Designing a minibinder against a DUF3558 domain-containing protein

The binder covers a face of beta strands and their flanking loops on the DUF3558 domain-containing protein from Actinokineospora bangkokensis. This surface mixes small hydrophobic patches with polar and charged side chains. All structures and binding effects described here are computed, and none has been measured.

Target sequence: MRAGRLLVVSVVAVTAGCSTATPGQPVPQEVGAAPSASGSAPVDLADLDPCGLLTESARAELDAAPGKRARDLPSSTGCQWKVNPGAAISESYTVDVAIYPELGTDRITSTGAKTPMSVNSRPAVRFLGAGGSVCVISLEVSATSRVDVSANGAGTNDGALLCPRAETAAELIEPELPPAS

Starting binder, 65 residues: MEEFIKFLIEKGYIDAEFAESPESQEFIFQAYDFVAQGGRGIEISEEKRNIFFKIRQQFLFGEDN

Backbone model:
């Protein structure tokens, strides 16, 4: 008579990991919906508004006119602000920003000296662009992306004299960038 | 680049008939490098730098000064 079936009763050694697991199990559910949800996803630099990088309060601090969006290039987007446009020529300058979603600081094409520095603890590189007439602060975003902040004008073609202005603008712009990676 | 070359022709910076000449090609390359990445060469005369900056402002921002 084949009445002898061993019901394969589950071995008691089944680790009931669910109840002995970490208390609460906050990981799988809406933990990602916390306050950081608005900033948790990496910002795609291709979608970042370059004219938003100098905020209204930063423009007020600099006495900068509203930004003017640059024509998009295949590799970049950009914006410029006229600073002190009604002042003397030595006080009137332009701040430019350029977002390079696919070109890191290793892709800077200037042959001039590049000085490593930090802006608000973000890795950066300072150099003279435009034949030495512009000071550029390149802010690292990733190994393959960057944001360049530059200053030109103030009645000078010596870009080194513009570096304090470029650095100030970079300090104001940097908080609006995704964390460096 | 084709859009930039067309712009240069339209503004009269290069002659369409001579766009393929070595001189026009050098000008185009230098001007675009200046517009896009601040210049690769440091050997730009003050006069050429002023022209390239004017081109930059016209192409990127539509300024006609």

Each step mutates the best design so far. Three-letter residue names refer to the target unless assigned to the binder.

What happens on changing phenylalanine 61 to glutamine? In the binder's third helix, this residue lies against Lys68, Arg69, Ala70 and Gln80, its backbone hydrogen-bonding to Lys68. Computed binding goes down sharply. No reliable binding position emerges, probably because a flexible polar side chain cannot replace the broad ring.

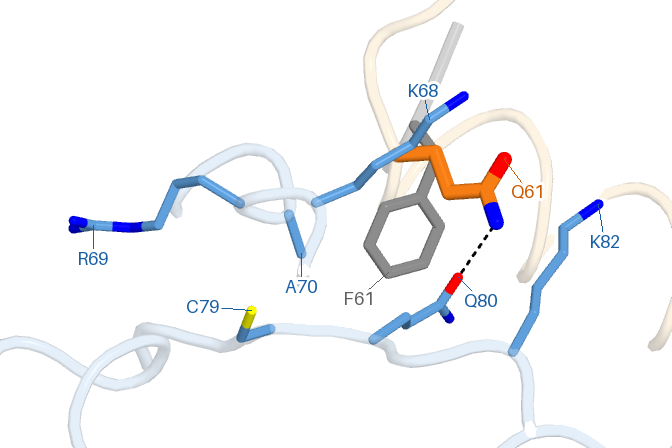
Phenylalanine 61 to glutamine, with the old side chain gray, the new one orange and target residues, including Lys68 and Gln80, blue. The close-ups each come from a single predicted structure, whose polar contacts are dashed; a bond that most other predictions lack is treated as absent in the text.

What about phenylalanine 61 to tyrosine, on that same patch? This scores above the starting design and is carried forward. Tyrosine keeps the ring and the same contacts, which leaves the gain unexplained.

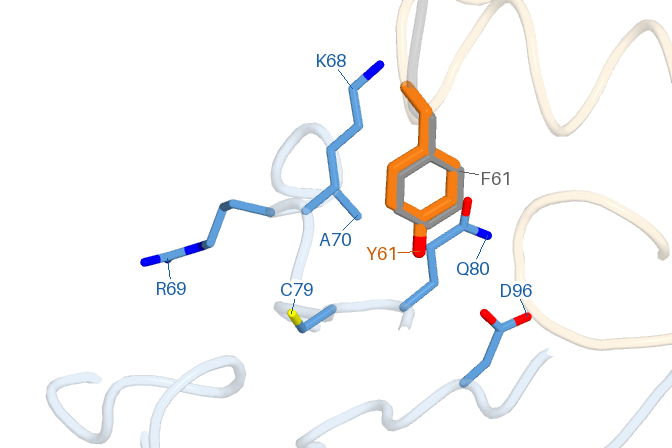
Phenylalanine 61 to tyrosine, with Lys68, Gln80 and Asp96.

How does phenylalanine 59 to glutamine fare? This third-helix residue rests on Arg71 and Leu73, its backbone hydrogen-bonding to Arg71. The mutation is predicted to diminish binding greatly. The binder cannot be placed reliably, suggesting that the ring's packing matters, since glutamine offers the same backbone.

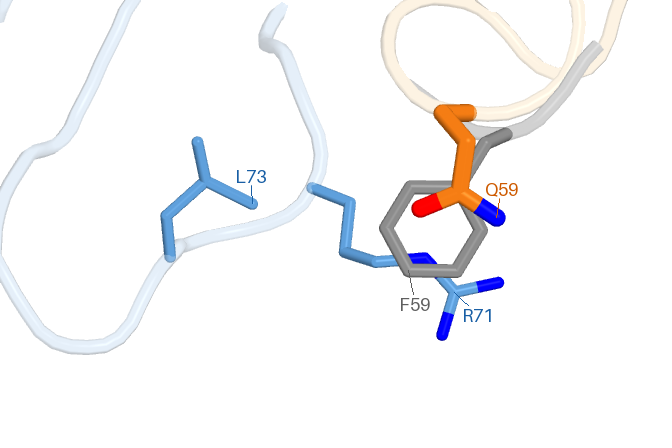
Phenylalanine 59 to glutamine, overlaid on the earlier pose beside Arg71 and Leu73.

What follows from valine 35 to isoleucine, arginine 49 to glutamate and tyrosine 61 to phenylalanine? The second-helix valine touches Leu73, the third-helix arginine meets Ser133 and Asn157, and the tyrosine covers the Lys68 patch. Computed binding is about unchanged, and none is kept. The binder shifts, with isoleucine grazing Leu73, glutamate meeting Ala130 and phenylalanine staying on its patch. Contacts gained and lost may cancel.

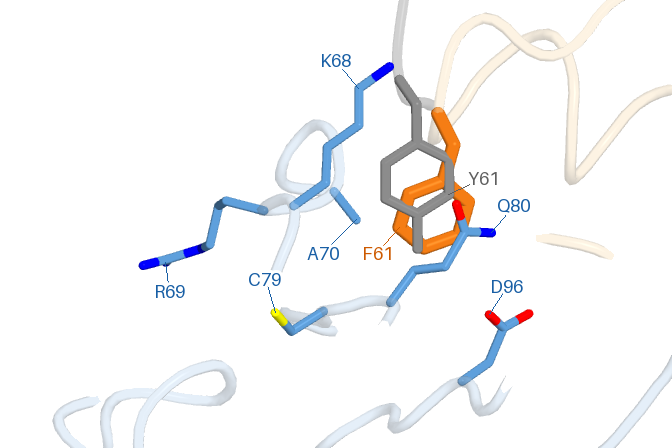
Tyrosine 61 to phenylalanine, with Lys68, Cys79 and Gln80.

What of phenylalanine 34 to asparagine, glycine 38 to phenylalanine and tyrosine 61 to serine? The second-helix phenylalanine rests on Ala130, which the glycine brushes from the following loop, while the tyrosine covers its usual patch. The variant scores far below the best design so far. No convincing complex forms, plausibly because two contacting rings are removed.

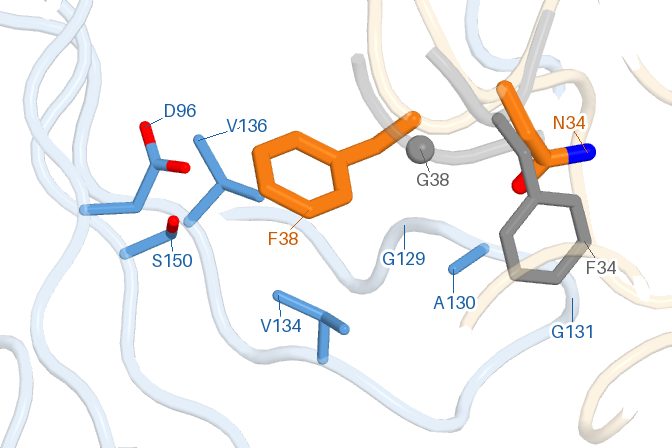
Glycine 38 to phenylalanine and phenylalanine 34 to asparagine, near Ala130 and Val134.

How do tyrosine 32 to lysine, phenylalanine 59 to aspartate and glutamate 63 to aspartate combine? The tyrosine grazes Pro74, the phenylalanine lies on Arg71 and Leu73, and the glutamate skims Lys68, Gln80 and Lys82. Computed binding goes down steeply, with no dependable placement. Losing the ring at 59 could suffice, given the glutamine result there.

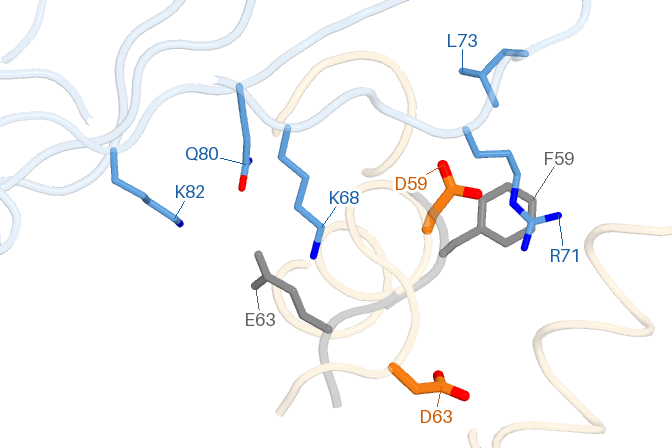
Phenylalanine 59 to aspartate and glutamate 63 to aspartate, overlaid on the earlier pose near Arg71 and Lys82.

What does arginine 40 to tyrosine do, where the binder's loop only brushes Thr109? It scores about level and is not kept. Tyrosine meets Ser110, Phe127 and Val136 and hydrogen-bonds to Asp148 and, backbone to backbone, Thr111. Why these added contacts bring no gain is unclear.

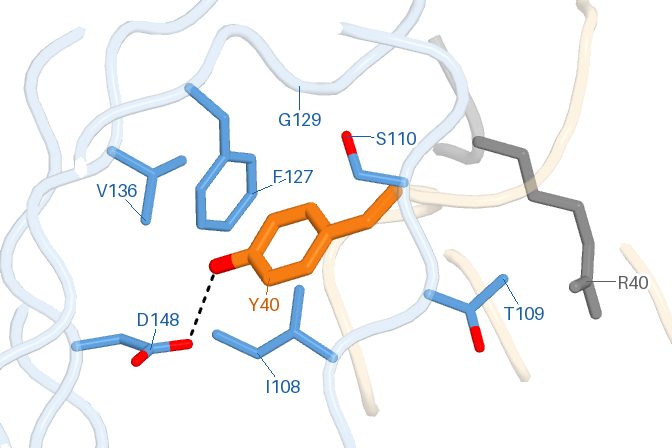
Arginine 40 to tyrosine, with Thr109, Phe127 and Asp148.

What comes of alanine 36 to serine, glutamine 37 to phenylalanine and arginine 40 to phenylalanine? At the second helix's end, the alanine's backbone hydrogen-bonds to Tyr100 and the glutamine skims Tyr100 and Asp148; the arginine brushes Thr109. Computed binding goes up, and all three are kept. Serine merely grazes Tyr100, but ring 37 covers Asp96, Ala130 and Val134, ring 40 meets Thr111, and binder Gly39 gains a backbone hydrogen bond to Thr111. Burying more surface probably helps, though no single mutation can be credited.

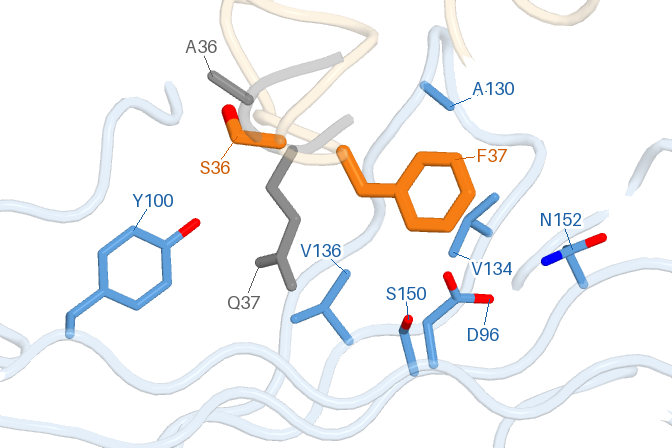
Glutamine 37 to phenylalanine and alanine 36 to serine, with Tyr100, Ala130 and Val134.

How about glutamate 3 to aspartate, phenylalanine 59 to tyrosine and leucine 60 to threonine? All three engage Arg71, the first-helix glutamate by a salt bridge and the others by backbone hydrogen bonds; leucine also touches Ala70 and Leu73. Together they are predicted to diminish binding severely. No trustworthy placement remains, perhaps because a shorter acid and more polar packing residues fit poorly around Arg71.

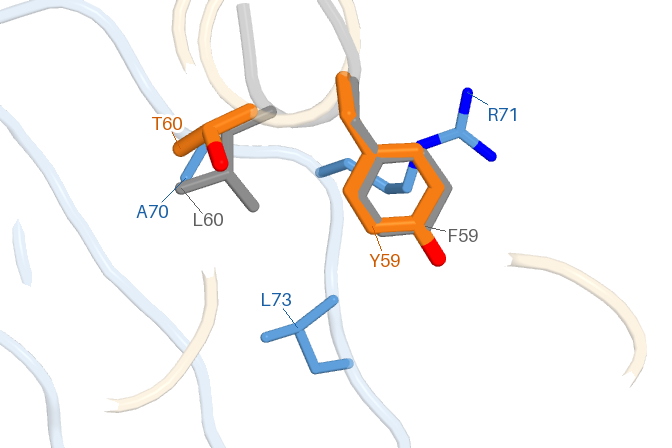
Leucine 60 to threonine and phenylalanine 59 to tyrosine, overlaid on the earlier pose by Ala70, Arg71 and Leu73.

What results from glycine 38 to phenylalanine, glycine 41 to isoleucine and isoleucine 42 to serine? These loop glycines hydrogen-bond through their backbones to Ala130 and Thr111 respectively, and the isoleucine grazes Gly131. The set is predicted to boost binding and is carried forward. The new phenylalanine keeps the backbone bond and covers Asp96, Ala130, Val134 and Ser150, while binder Phe37 moves to Tyr100 and Leu103. Isoleucine 41 skims Gly131, and serine hydrogen-bonds to Thr111. The neighbouring rings may help by covering more of the strands together.

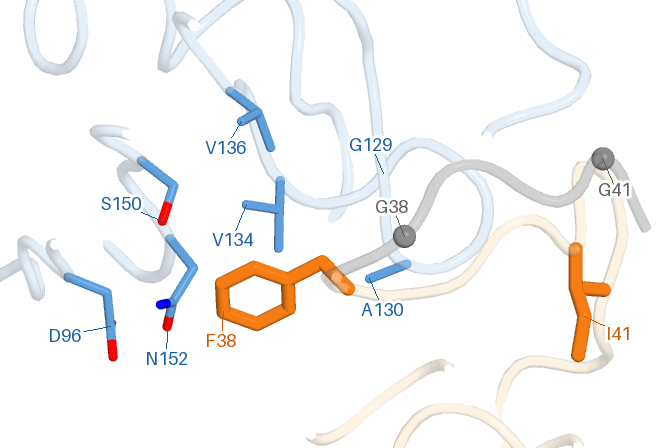
Glycine 38 to phenylalanine and glycine 41 to isoleucine, with Asp96, Ala130 and Val134.

Where do phenylalanine 37 to isoleucine, glycine 39 to histidine and arginine 49 to tyrosine lead? The phenylalanine lies on Tyr100 and Leu103, the glycine skims Ser110, Gly129 and Ala130, and the arginine hydrogen-bonds to Asn157. Computed binding goes far down. Isoleucine and histidine make only glancing contacts, and tyrosine rests on Ser133 and Asn157 without that bond. The binder shifts and its Phe38 leaves Asp96 and Ser150, which may explain the loss.

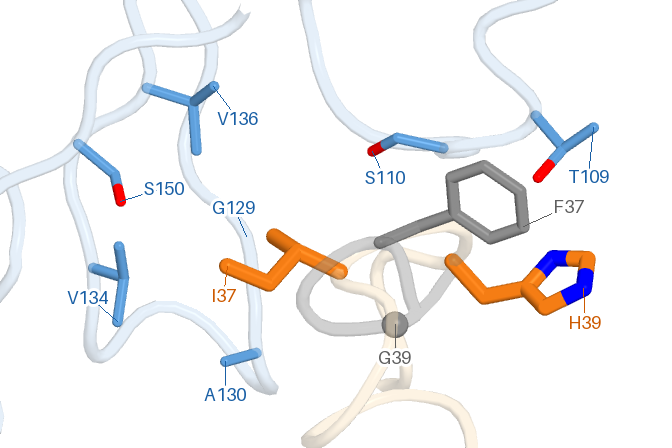
Glycine 39 to histidine and phenylalanine 37 to isoleucine, with Ser110, Ala130 and Val136.

What is the effect of leucine 60 to phenylalanine? The leucine touches Leu73 and shares a backbone hydrogen bond with Arg71. This scores below the best design so far. The ring keeps both contacts and adds packing on Ala70 and Arg71, but binder Arg49 loses its bond to Asn157. Extra bulk may subtly reseat the helix.

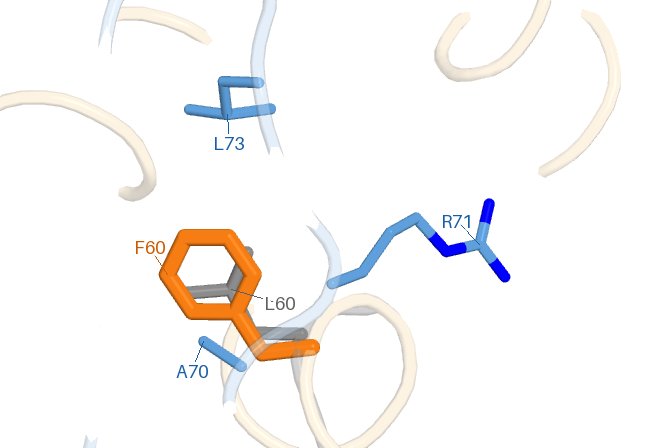
Leucine 60 to phenylalanine, with Ala70, Arg71 and Leu73.

How do aspartate 33 to asparagine, phenylalanine 53 to tyrosine and tyrosine 61 to phenylalanine fare? The aspartate brushes Thr109, the third-helix phenylalanine covers Ala130, Val134 and Asn152, and the tyrosine by now also hydrogen-bonds to Asp96. Computed binding goes down. Asparagine makes no lasting contact, ring 53 hydrogen-bonds to Asn152 but leaves Ala130 and Val134, and the Asp96 bond disappears. Lost nonpolar packing may contribute.

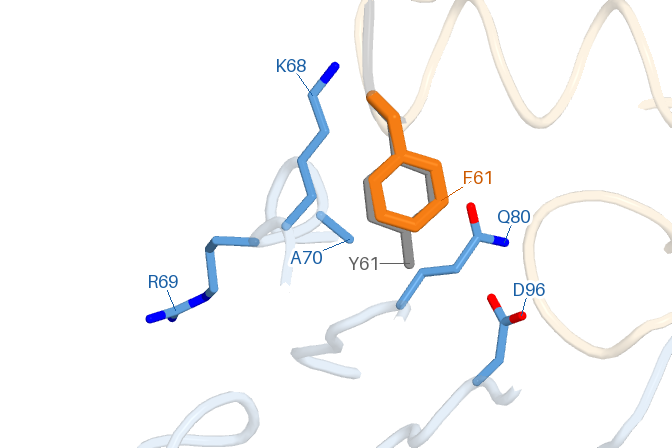
Tyrosine 61 to phenylalanine near Gln80 and Asp96, with the earlier binder overlaid on the new pose.

And glutamate 10 to aspartate, isoleucine 41 to threonine and tyrosine 61 to phenylalanine? The glutamate has no consistent target contact, the isoleucine grazes Gly131, and the tyrosine bonds to Lys68 and Asp96. Computed binding holds roughly steady, and none is kept. Position 61 loses both hydrogen bonds, possibly offset by threonine's new backbone bond with Gly131.

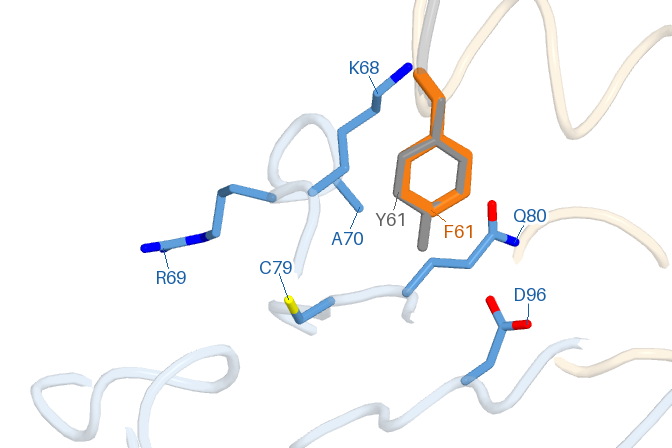
Tyrosine 61 to phenylalanine, with Lys68, Gln80 and Asp96.

What happens with tyrosine 61 to glutamate, where the ring lies against Lys68, Arg69, Ala70 and Gln80? It scores far below the best design so far, and no reliable complex emerges. Despite its positive charges, this patch appears to need an aromatic surface.

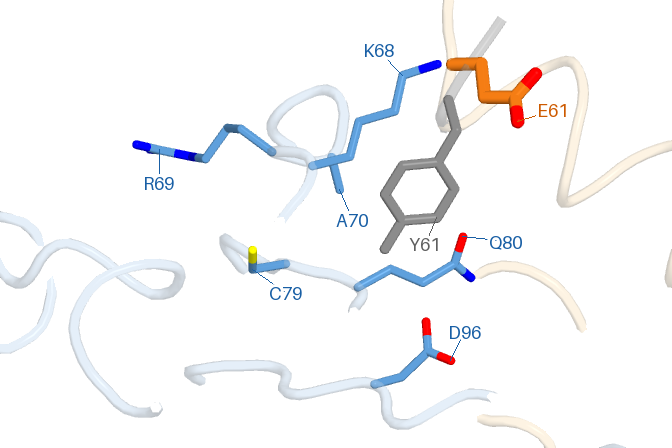
Tyrosine 61 to glutamate, overlaid on the earlier pose near Lys68, Arg69 and Asp96.

How does arginine 49 to histidine compare, given that arginine touches and hydrogen-bonds to Asn157? It is predicted to diminish binding. Histidine makes those contacts with Ser133 instead, suggesting that arginine's reach or charge suits this site better.

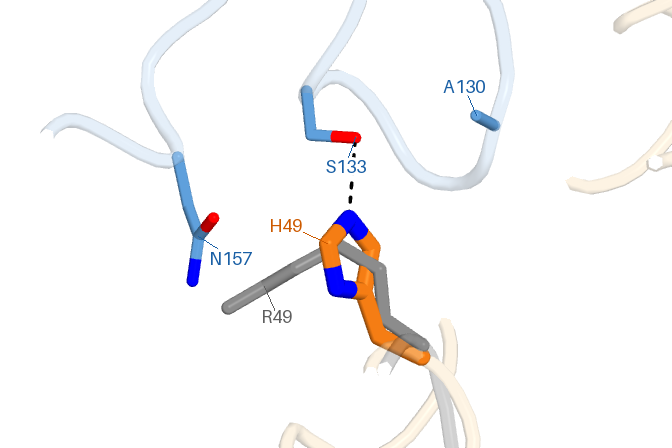
Arginine 49 to histidine near Ser133 and Asn157, with the earlier binder overlaid on the new pose.

What do glutamate 3 to glutamine, phenylalanine 34 to glutamate and isoleucine 44 to tryptophan do? The original glutamate pairs with Arg71, the phenylalanine rests on Ala130, and the loop isoleucine skims Ala130 and Gly131. Computed binding goes down heavily, leaving no credible placement. A lost salt bridge, a charge replacing a ring and added bulk could each contribute.

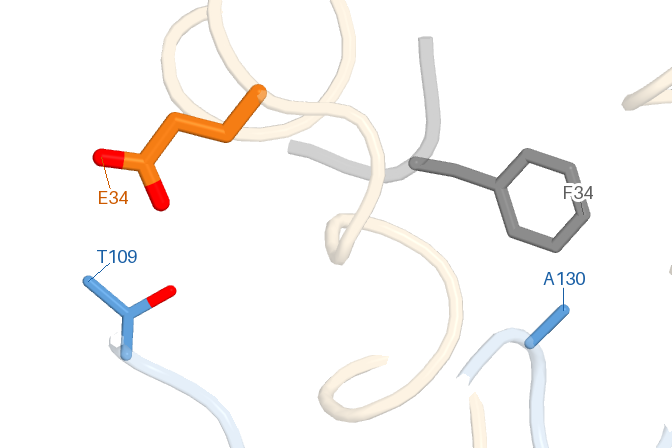
Phenylalanine 34 to glutamate, overlaid on the earlier pose by Thr109 and Ala130.

What about phenylalanine 59 to aspartate alone, where the ring leans on Arg71? The variant scores far below the best design so far and cannot be positioned with confidence. An opposite charge apparently cannot substitute for a ring against this arginine.

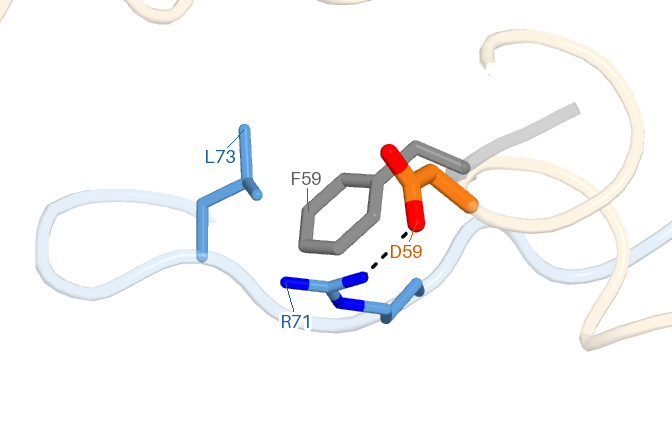
Phenylalanine 59 to aspartate, with Arg71 and Leu73.

The best design overall scores far above the start and has a confidently predicted interface. This binder carries the new residues Ser36, Phe37, Phe38, Phe40, Ile41, Ser42 and Tyr61.

Its sequence: MEEFIKFLIEKGYIDAEFAESPESQEFIFQAYDFVSFFGFISEISEEKRNIFFKIRQQFLYGEDN

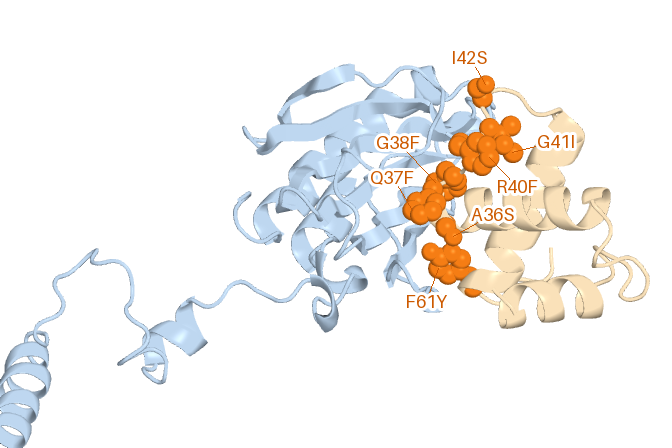
The whole complex, with the target pale blue, the binder pale orange and side chains that differ from the start as orange spheres.

The predictions favor a third helix with tyrosine at 61 against Lys68 through Ala70 and Gln80, phenylalanine at 59 against Arg71, and leucine at 60 against Leu73. They also favor a group of phenylalanines: 37 on Tyr100 and Leu103, 34, 38 and 53 around Ala130, and 40 by Thr109, although the evidence for these comes from combined mutations. Polar support comes from binder Glu3 and Arg56, which pair with Arg71 and Asp96, and binder Ser42 and Arg49, which hydrogen-bond to Thr111 and Asn157. The predictions disfavor replacing the rings at 59 or 61 with nonaromatic polar or acidic side chains, enlarging 60 to phenylalanine, and shortening 49 to histidine.